Variants of a nanobody against a Motiliproteus protein

The target is the glutathione S-transferase N-terminal domain-containing protein from Motiliproteus.

Target sequence: MKSVRRALGLGVSVLETLVPRNRKRTLKGLSLYHYPACPYCLRVRFAMHRLGVAVECRDIDRRRRWREQLEGEGGKVQVPCLRIAGGDGDVWLYESAAIVDYLQARAREEGR

Starting nanobody, numbered sequentially along the chain: QVQLQESGGGLVQPGGSLRLSCSASGSTSNIAVMGWYRQALGKQRELVANISSGGNTHYIDSVKGRFTISRDNAKNMVYLQMNSLKPEDTAVYFCNAVRLASDPYDDDEIYWGQGTQVTVSS

Predicted structure:
């Protein structure tokens, strides 16, 4: 294939520029309460992958501490929930749509 | 810095209504989330409702169908319409806001108001 042969040379250069490097940035002060098989939690994690960001994940089914914290401090054992840390009290952001909105806004500010 | 000021609290009979308002002033660009929390005497502060800049809302189960959170992004205002009030809703209600840091290496900032008392009593 001439196009593949010449495109392999050109394609290697183009593919290197078109293939995004997986350089996830862990956003500080954020924790995602989830369990891996939860469909709404997966929607948030797919959004993180698309945006190139990472958030500390707290699996409420693996660690009882996370479930207890979500209930006691967040108010409800419901996932996904994003904990936003603060000195005078944390914000507990429920609902996958709200979490995705927040992460999208956070990613735009960092991309400046 | 962001300053939050609540208003609209007061004394009301069961079944009554109140509308809380919260204005944000100061460095109010990039407020991503606003919300209402409440703290009853002897209890921990608990979420009531929050709203993202995109308009996505969440309510705790005990207020669903009775309370409505809304937001005016242009005026940096958040509101809580509280209908069908019950004695269990008696608390100090706090406004909060999450402002996105402009420096990607800084944490986002959380601001809290001083609170407004809501008392539901016969």
């Amino acid at each position: 294939m001439k196009s593949v042969r010449r495109a392999l040379g050109l394609g290697v250069s183009v593919l290197e520029t078109l293939v995004p490097r997986n350089r996830k940035r862990t956003l500080k002060g954020l924790s995602l309460y989830h369990y891996p098989a939860c469909p709404y939690c997966l929607r948030v994690r797919f959004a993180m992958h698309r945006l190139g960001v990472a958030v500390e994940c707290r699996d409420i089914d693996r660690r009882r501490r996370w479930r207890e914290q979500l209930e006691g401090e967040g108010g409800k054992v419901q996932v996904p929930c994003l904990r936003i840390a603060g000195g005078d009290g944390d914000v507990w952001l429920y609902e996958s749509a709200a979490i995705v909105d927040y992460l999208q806004a956070r990613a735009r500010e960092e991309g400046r | 810095q962001v300053q939050l000021q609540e208003s609209g609290g007061g004394l009301v009979q069961p079944g009554g209504s109140l509308r809380l308002s919260c204005s944000a002033s100061g460095s109010t660009s990039n407020i991503a989330v606003m919300g209402w929390y409440r703290q009853a005497l002897g209890k921990q502060r608990e979420l009531v409702a929050n709203i993202s800049s995109g308009g996505n809302t969440h309510y705790i189960d005990s207020v669903k169908g009775r309370f409505t959170i809304s937001r005016d992004n242009a005026k940096n205002m958040v509101y809580l319409q509280m209908n069908s009030l019950k004695p269990e809703d008696t608390a100090v209600y706090f406004c909060n806001a999450v402002r996105l840091a402009s420096d990607p290496y800084d944490d986002d900032e959380i601001y809290w108001g001083q609170g407004t008392q809501v008392t539901v009593s016969s």

All structures and binding changes described here are computed, and none is confirmed by measurement.

Trial 1 applies Ser52→Ile/His58→Lys to the starting binder, the initial reference. In CDR2, Ser52 touches target Ala98 and hydrogen-bonds to Asp101, while His58 lies against target Tyr94 and hydrogen-bonds to Glu95. The binder bearing these swaps is predicted to engage the target far less tightly than the reference does. No reliable pose emerges, so disruption of those bonds is only a possible cause.

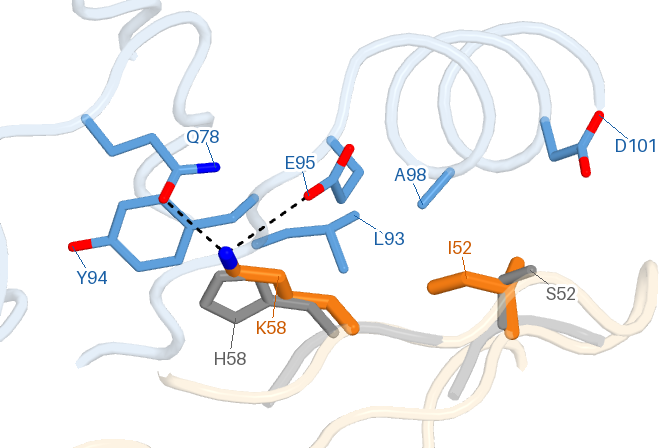
Ser52→Ile/His58→Lys near target Tyr94, Glu95, Ala98 and Asp101, with old side chains gray, new ones orange and target residues blue. Each close-up shows one of several predicted models, with close polar atoms joined by dashes; the discussion ignores those that don't recur across predictions.

Trial 2, Val98→Gln/Ile110→Asp, alters CDR3 residues that both rest on target Ile84 and Val91. With this pair, predicted binding suffers greatly. The variant cannot be placed with confidence, but polar groups probably suit this hydrophobic strand surface poorly.

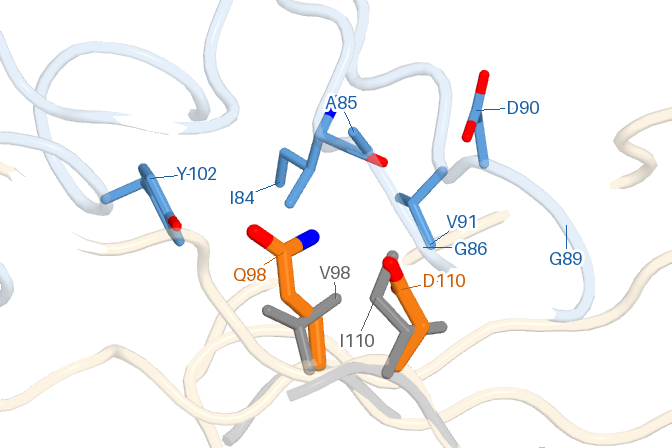
Val98→Gln/Ile110→Asp laid onto the reference pose, near target Ile84, Asp90 and Val91.

Trial 3 combines Ser52→Thr, beside target Ala98 and Asp101, with Asp107→Pro, where CDR3 grazes target Lys28 and Gly29. The swaps leave the modelled hold tighter, and both enter the reference. Thr52 keeps the serine's contacts, Pro107 settles against target Lys28, and the backbones of binder Gly54 and Pro104 gain hydrogen bonds to target Asp101 and Arg106, respectively. Proline may steady the loop, although neither swap is tested alone.

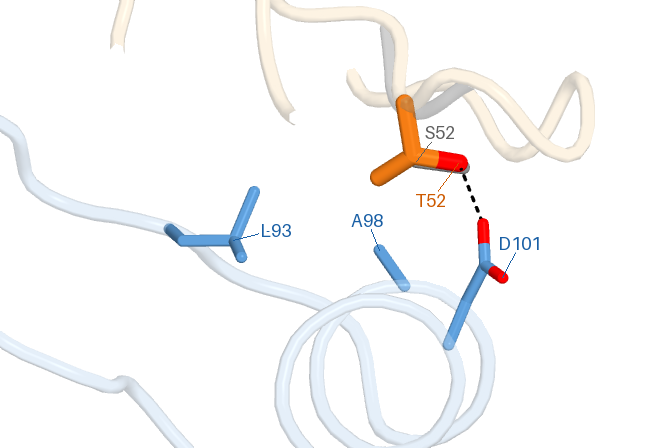
Ser52→Thr near target Leu93, Ala98 and Asp101.

Trial 4 is Asn30→His/Asp106→Trp. In the reference, Asn30 of CDR1 has no stable partner, and Asp106 bonds through its backbone to target Arg106. Here the swaps keep predicted binding about steady and are not retained. His30 hydrogen-bonds to target Glu109 and Trp106 preserves the backbone bond, while binder Tyr105 leaves target Arg25, perhaps offsetting any gain.

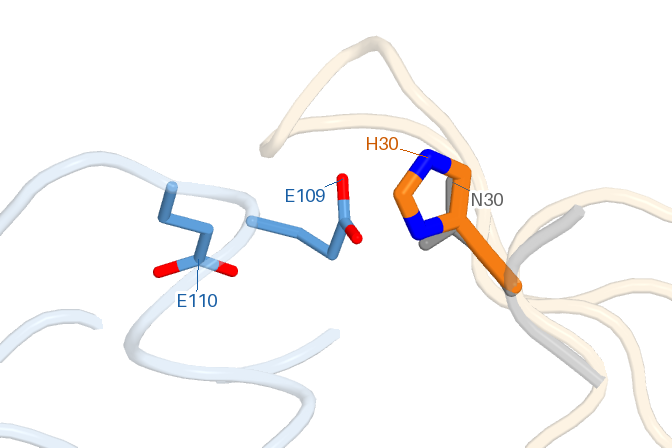
Asn30→His near target Glu109 and Glu110.

Trial 5, His58→Tyr, replaces the ring that contacts target Tyr94 and hydrogen-bonds to Glu95. The binder bearing tyrosine is expected to engage the target more tightly, and becomes the reference. Tyr58 lies against both residues without the hydrogen bond, which suggests that fit matters more here than that polar link.

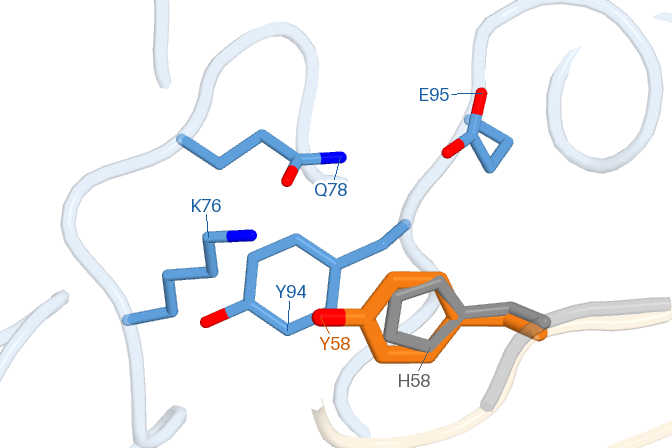
His58→Tyr near target Lys76, Gln78, Tyr94 and Glu95.

Trial 6, Ala32→Ile/Leu100→Tyr, concerns a target helix, where Ala32 meets target Tyr102 and Leu100 meets target Ala105 and Arg106. For this combination, computed binding suffers. Ile32 additionally reaches target Ala105, but Tyr100 touches only Arg106, and binder Asn50 and Gly54 lose their hydrogen bonds to the target. The larger side chains may compete for room on the helix.

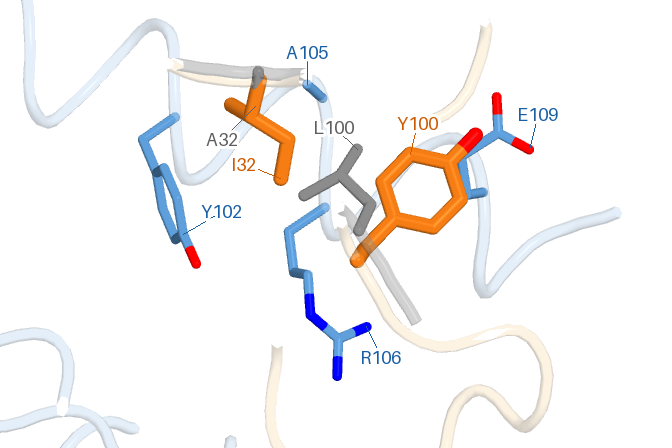
Ala32→Ile/Leu100→Tyr near target Tyr102, Ala105, Arg106 and Glu109.

Trial 7 is Leu100→Asp/Asp108→Tyr. Leu100 covers target Ala105 and Arg106, while Asp108 forms a salt bridge with that arginine and a hydrogen bond with target Tyr102. The swaps leave the predicted hold far looser. The binder shifts and neither new residue finds a lasting contact, plausibly because hydrophobic packing and charge pairing disappear together.

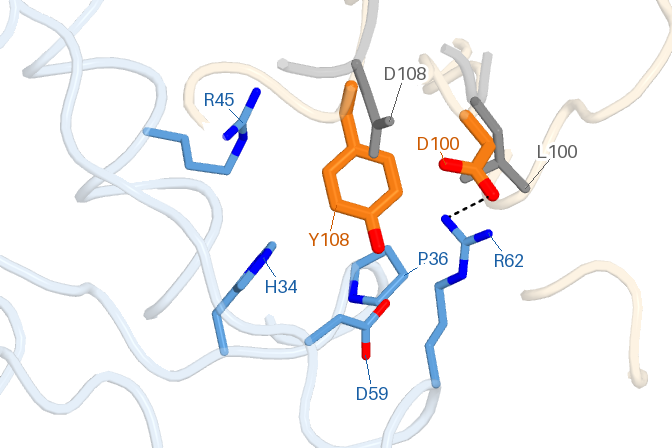
Leu100→Asp/Asp108→Tyr, with the reference laid onto the variant's pose, near target His34, Arg45 and Arg62.

Trial 8, Tyr58→Ser/Leu100→Phe, shrinks the residue on target Tyr94 and Glu95 and enlarges the one on target Ala105 and Arg106. Here the pair raises predicted binding and is carried into the reference. Ser58 keeps both neighbours, and Phe100 extends to target Tyr102 and Glu109. A nonpolar ring probably covers this helix face well, though the serine may share the credit.

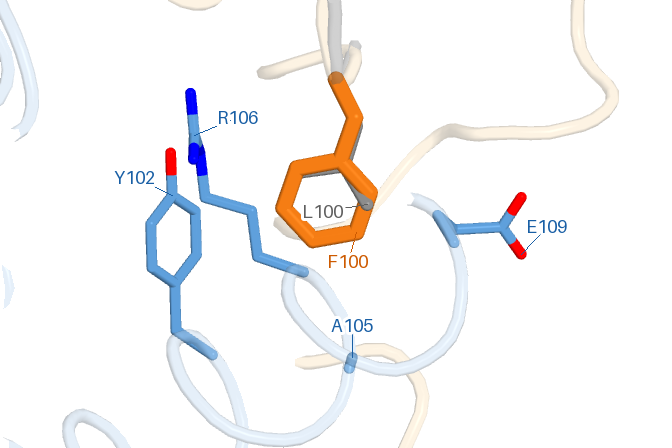
Leu100→Phe near target Tyr102, Ala105, Arg106 and Glu109.

Trial 9, Ser58→Phe/Phe100→Trp, adds bulk where serine meets target Tyr94 and Glu95 and phenylalanine spans the helix. The binder bearing both is predicted to engage the target far less tightly. The new rings keep the same partners, so their contacts do not explain the drop. Binder Asn30, Asn50 and Tyr59 lose contacts, possibly a sign of crowding.

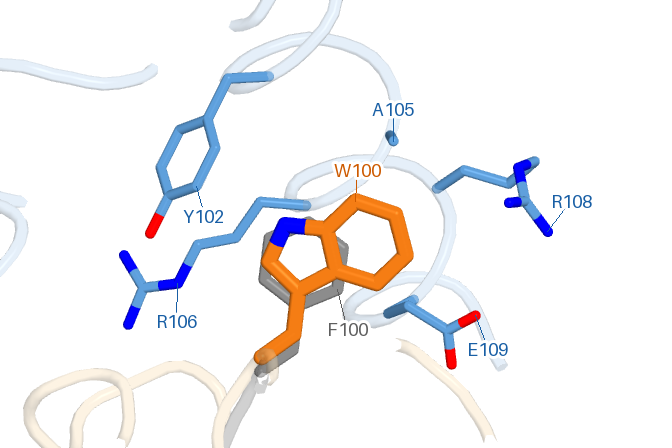
Phe100→Trp near target Tyr102, Ala105, Arg106 and Glu109.

Trial 10 is Gly54→Asp/Phe100→Pro. The glycine backbone bonds to target Asp101, and the phenylalanine covers target Tyr102, Ala105, Arg106 and Glu109. With these swaps, modelled binding suffers. Asp54 brings a negative charge close to target Asp101, and Pro100 does not reach target Tyr102. Repulsion and reduced packing may both contribute.

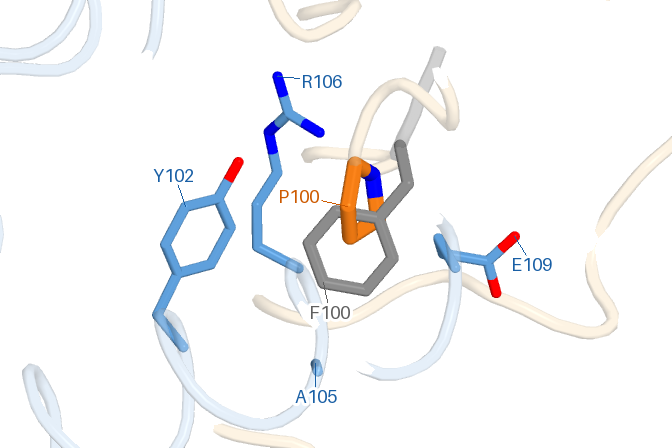
Phe100→Pro near target Tyr102, Ala105, Arg106 and Glu109.

Trial 11, Pro107→Gln/Asp108→Ile, replaces the proline on target Lys28 and the aspartate bonded to target Tyr102 and Arg106. The swaps leave the computed hold much looser. Gln107 has no stable partner, while Ile108 lies against target Gly29, Leu30, Ile84 and Arg106. This new packing apparently cannot make up for the lost polar bonds and proline contact.

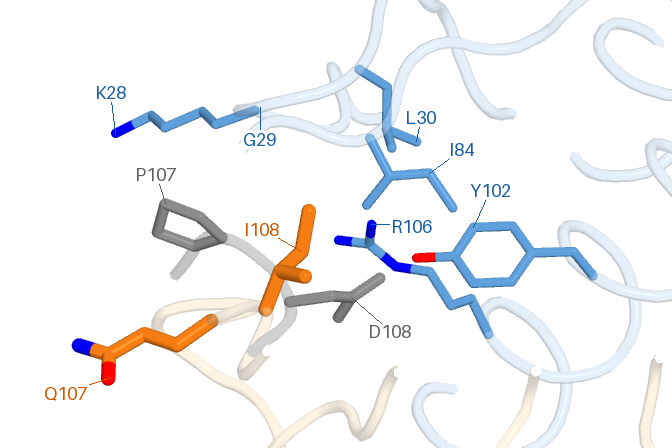
Pro107→Gln/Asp108→Ile near target Lys28, Leu30, Tyr102 and Arg106.

Trial 12, Asn30→Leu/Asn96→Val, changes one residue resting on target Glu109 and another that only brushes target Val91. Here the swaps keep expected binding roughly steady, and the reference stands. Leu30 stays on the glutamate and Val96 makes fuller contact with target Val91, suggesting that these contacts contribute little.

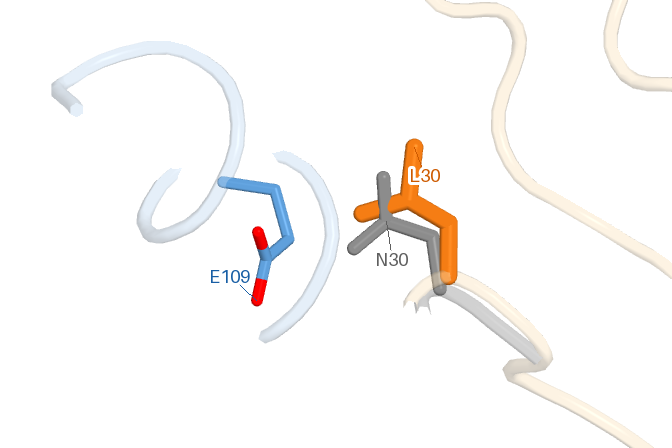
Asn30→Leu near target Glu109.

Trial 13, Val98→Ala, trims a side chain seated on target Ile84, Val91 and Tyr102. The binder bearing alanine is predicted to engage the target about as tightly as the reference, which keeps its valine. Ala98 merely grazes target Val91, but binder Tyr105 gains contacts with target Leu27 and Lys28. Adjustment elsewhere in the loop may compensate.

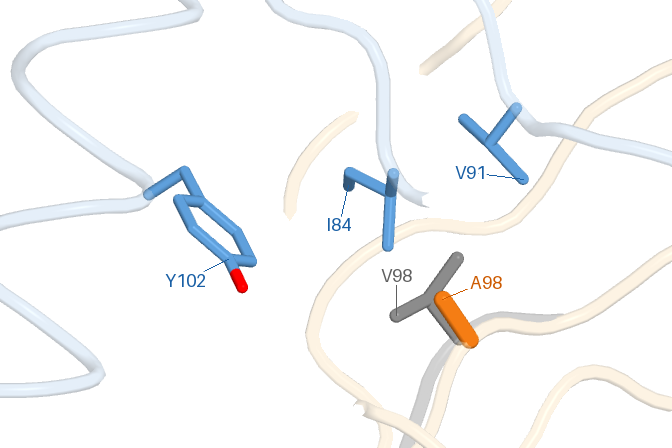
Val98→Ala near target Ile84, Val91 and Tyr102.

Trial 14 is Asn30→His/Phe100→Met. Both old residues touch target Glu109, with the ring extending along the helix to Tyr102. For this pair, predicted binding suffers. His30 again bonds to the glutamate, but Met100 and binder Val98 both lack contact with target Tyr102. Since His30 appears in the neutral variant of trial 4, loss of the ring is the likelier cause.

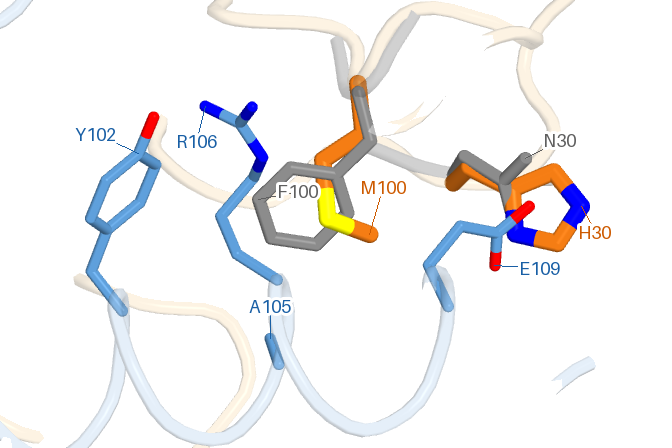
Asn30→His/Phe100→Met near target Tyr102, Ala105, Arg106 and Glu109.

Trial 15 is Thr52→Gln/Ile110→Val. Thr52 touches target Ala98 and bonds to Asp101, while Ile110 rests on target Ile84, Asp90 and Val91. The swaps leave the modelled hold far looser. The binder moves, and neither new residue keeps a regular contact. Glutamine may be too long for a site that accommodates serine and threonine.

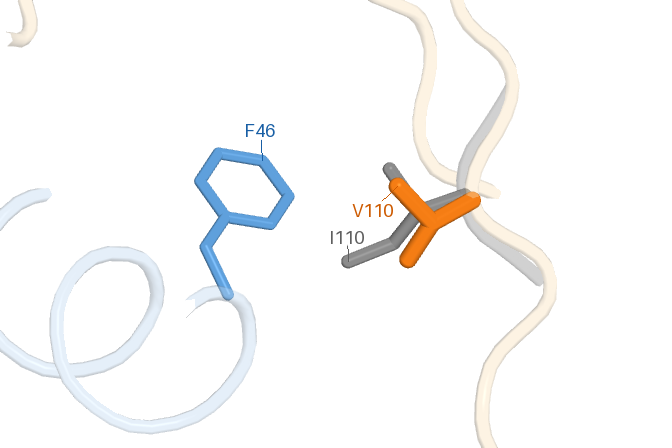
Ile110→Val, with the reference laid onto the variant's pose, near target Phe46.

Trial 16 is Pro104→Ala/Ile110→Val. Pro104 touches target Glu110 and bonds through its backbone to target Arg25 and Arg106, while Ile110 sits as before. Here the swaps keep predicted binding about steady and are not adopted. Ala104 loses only the bond to target Arg106, and Val110 contacts target Gly86 and Val91. Valine thus seems tolerated, pointing to Gln52 as the probable liability in trial 15.

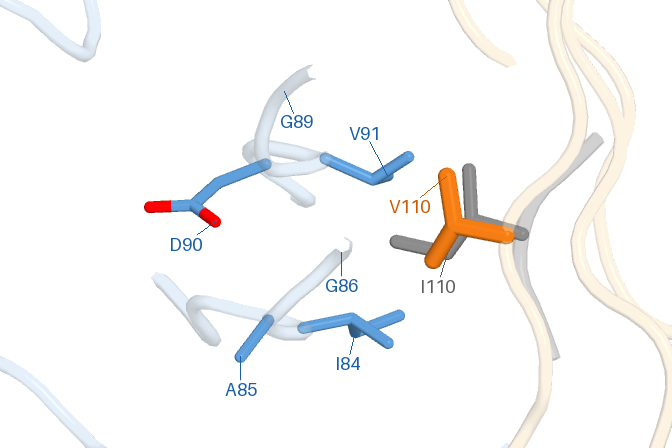
Ile110→Val near target Ile84, Gly86, Asp90 and Val91.

The best design overall is that of trial 8. It differs from the start by Ser52→Thr/His58→Ser/Leu100→Phe/Asp107→Pro and is predicted to bind far more tightly, with a confidently modelled interface.

Final sequence: QVQLQESGGGLVQPGGSLRLSCSASGSTSNIAVMGWYRQALGKQRELVANITSGGNTSYIDSVKGRFTISRDNAKNMVYLQMNSLKPEDTAVYFCNAVRFASDPYDPDEIYWGQGTQVTVSS

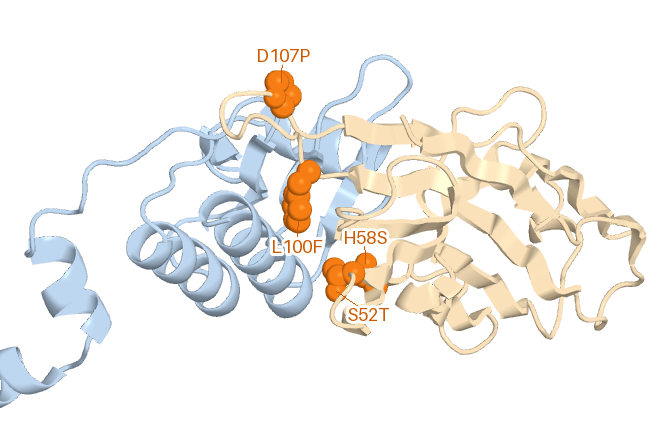
The whole final complex, with the target pale blue, the binder pale orange and side chains that differ from the start as orange spheres.

The predictions favor a binder that covers both the target helix from Ala97 to Glu110 and the neighbouring strands. On the helix, they favor phenylalanine at binder position 100, reaching target Tyr102, and aspartate at binder position 108, paired with target Arg106. A small hydroxyl side chain at binder position 52 suits target Asp101, and binder Pro107 adds contact with the target loop at Lys28. On the strands, nonpolar residues at binder positions 98 and 110 face target Ile84 and Val91, with some trimming tolerated. Binder Tyr37, Arg45 and Asn50 bond to the target backbone but are not varied.

Binder position 58 accepts tyrosine or serine, and position 30 appears permissive. Because most swaps come in pairs, the liabilities are inferred. The predictions favor keeping polar groups off the hydrophobic strand patch, negative charge away from target Asp101 and bulk out of binder position 52, while preserving binder Asp108 and avoiding residues at binder position 100 that are smaller, larger or more polar than phenylalanine.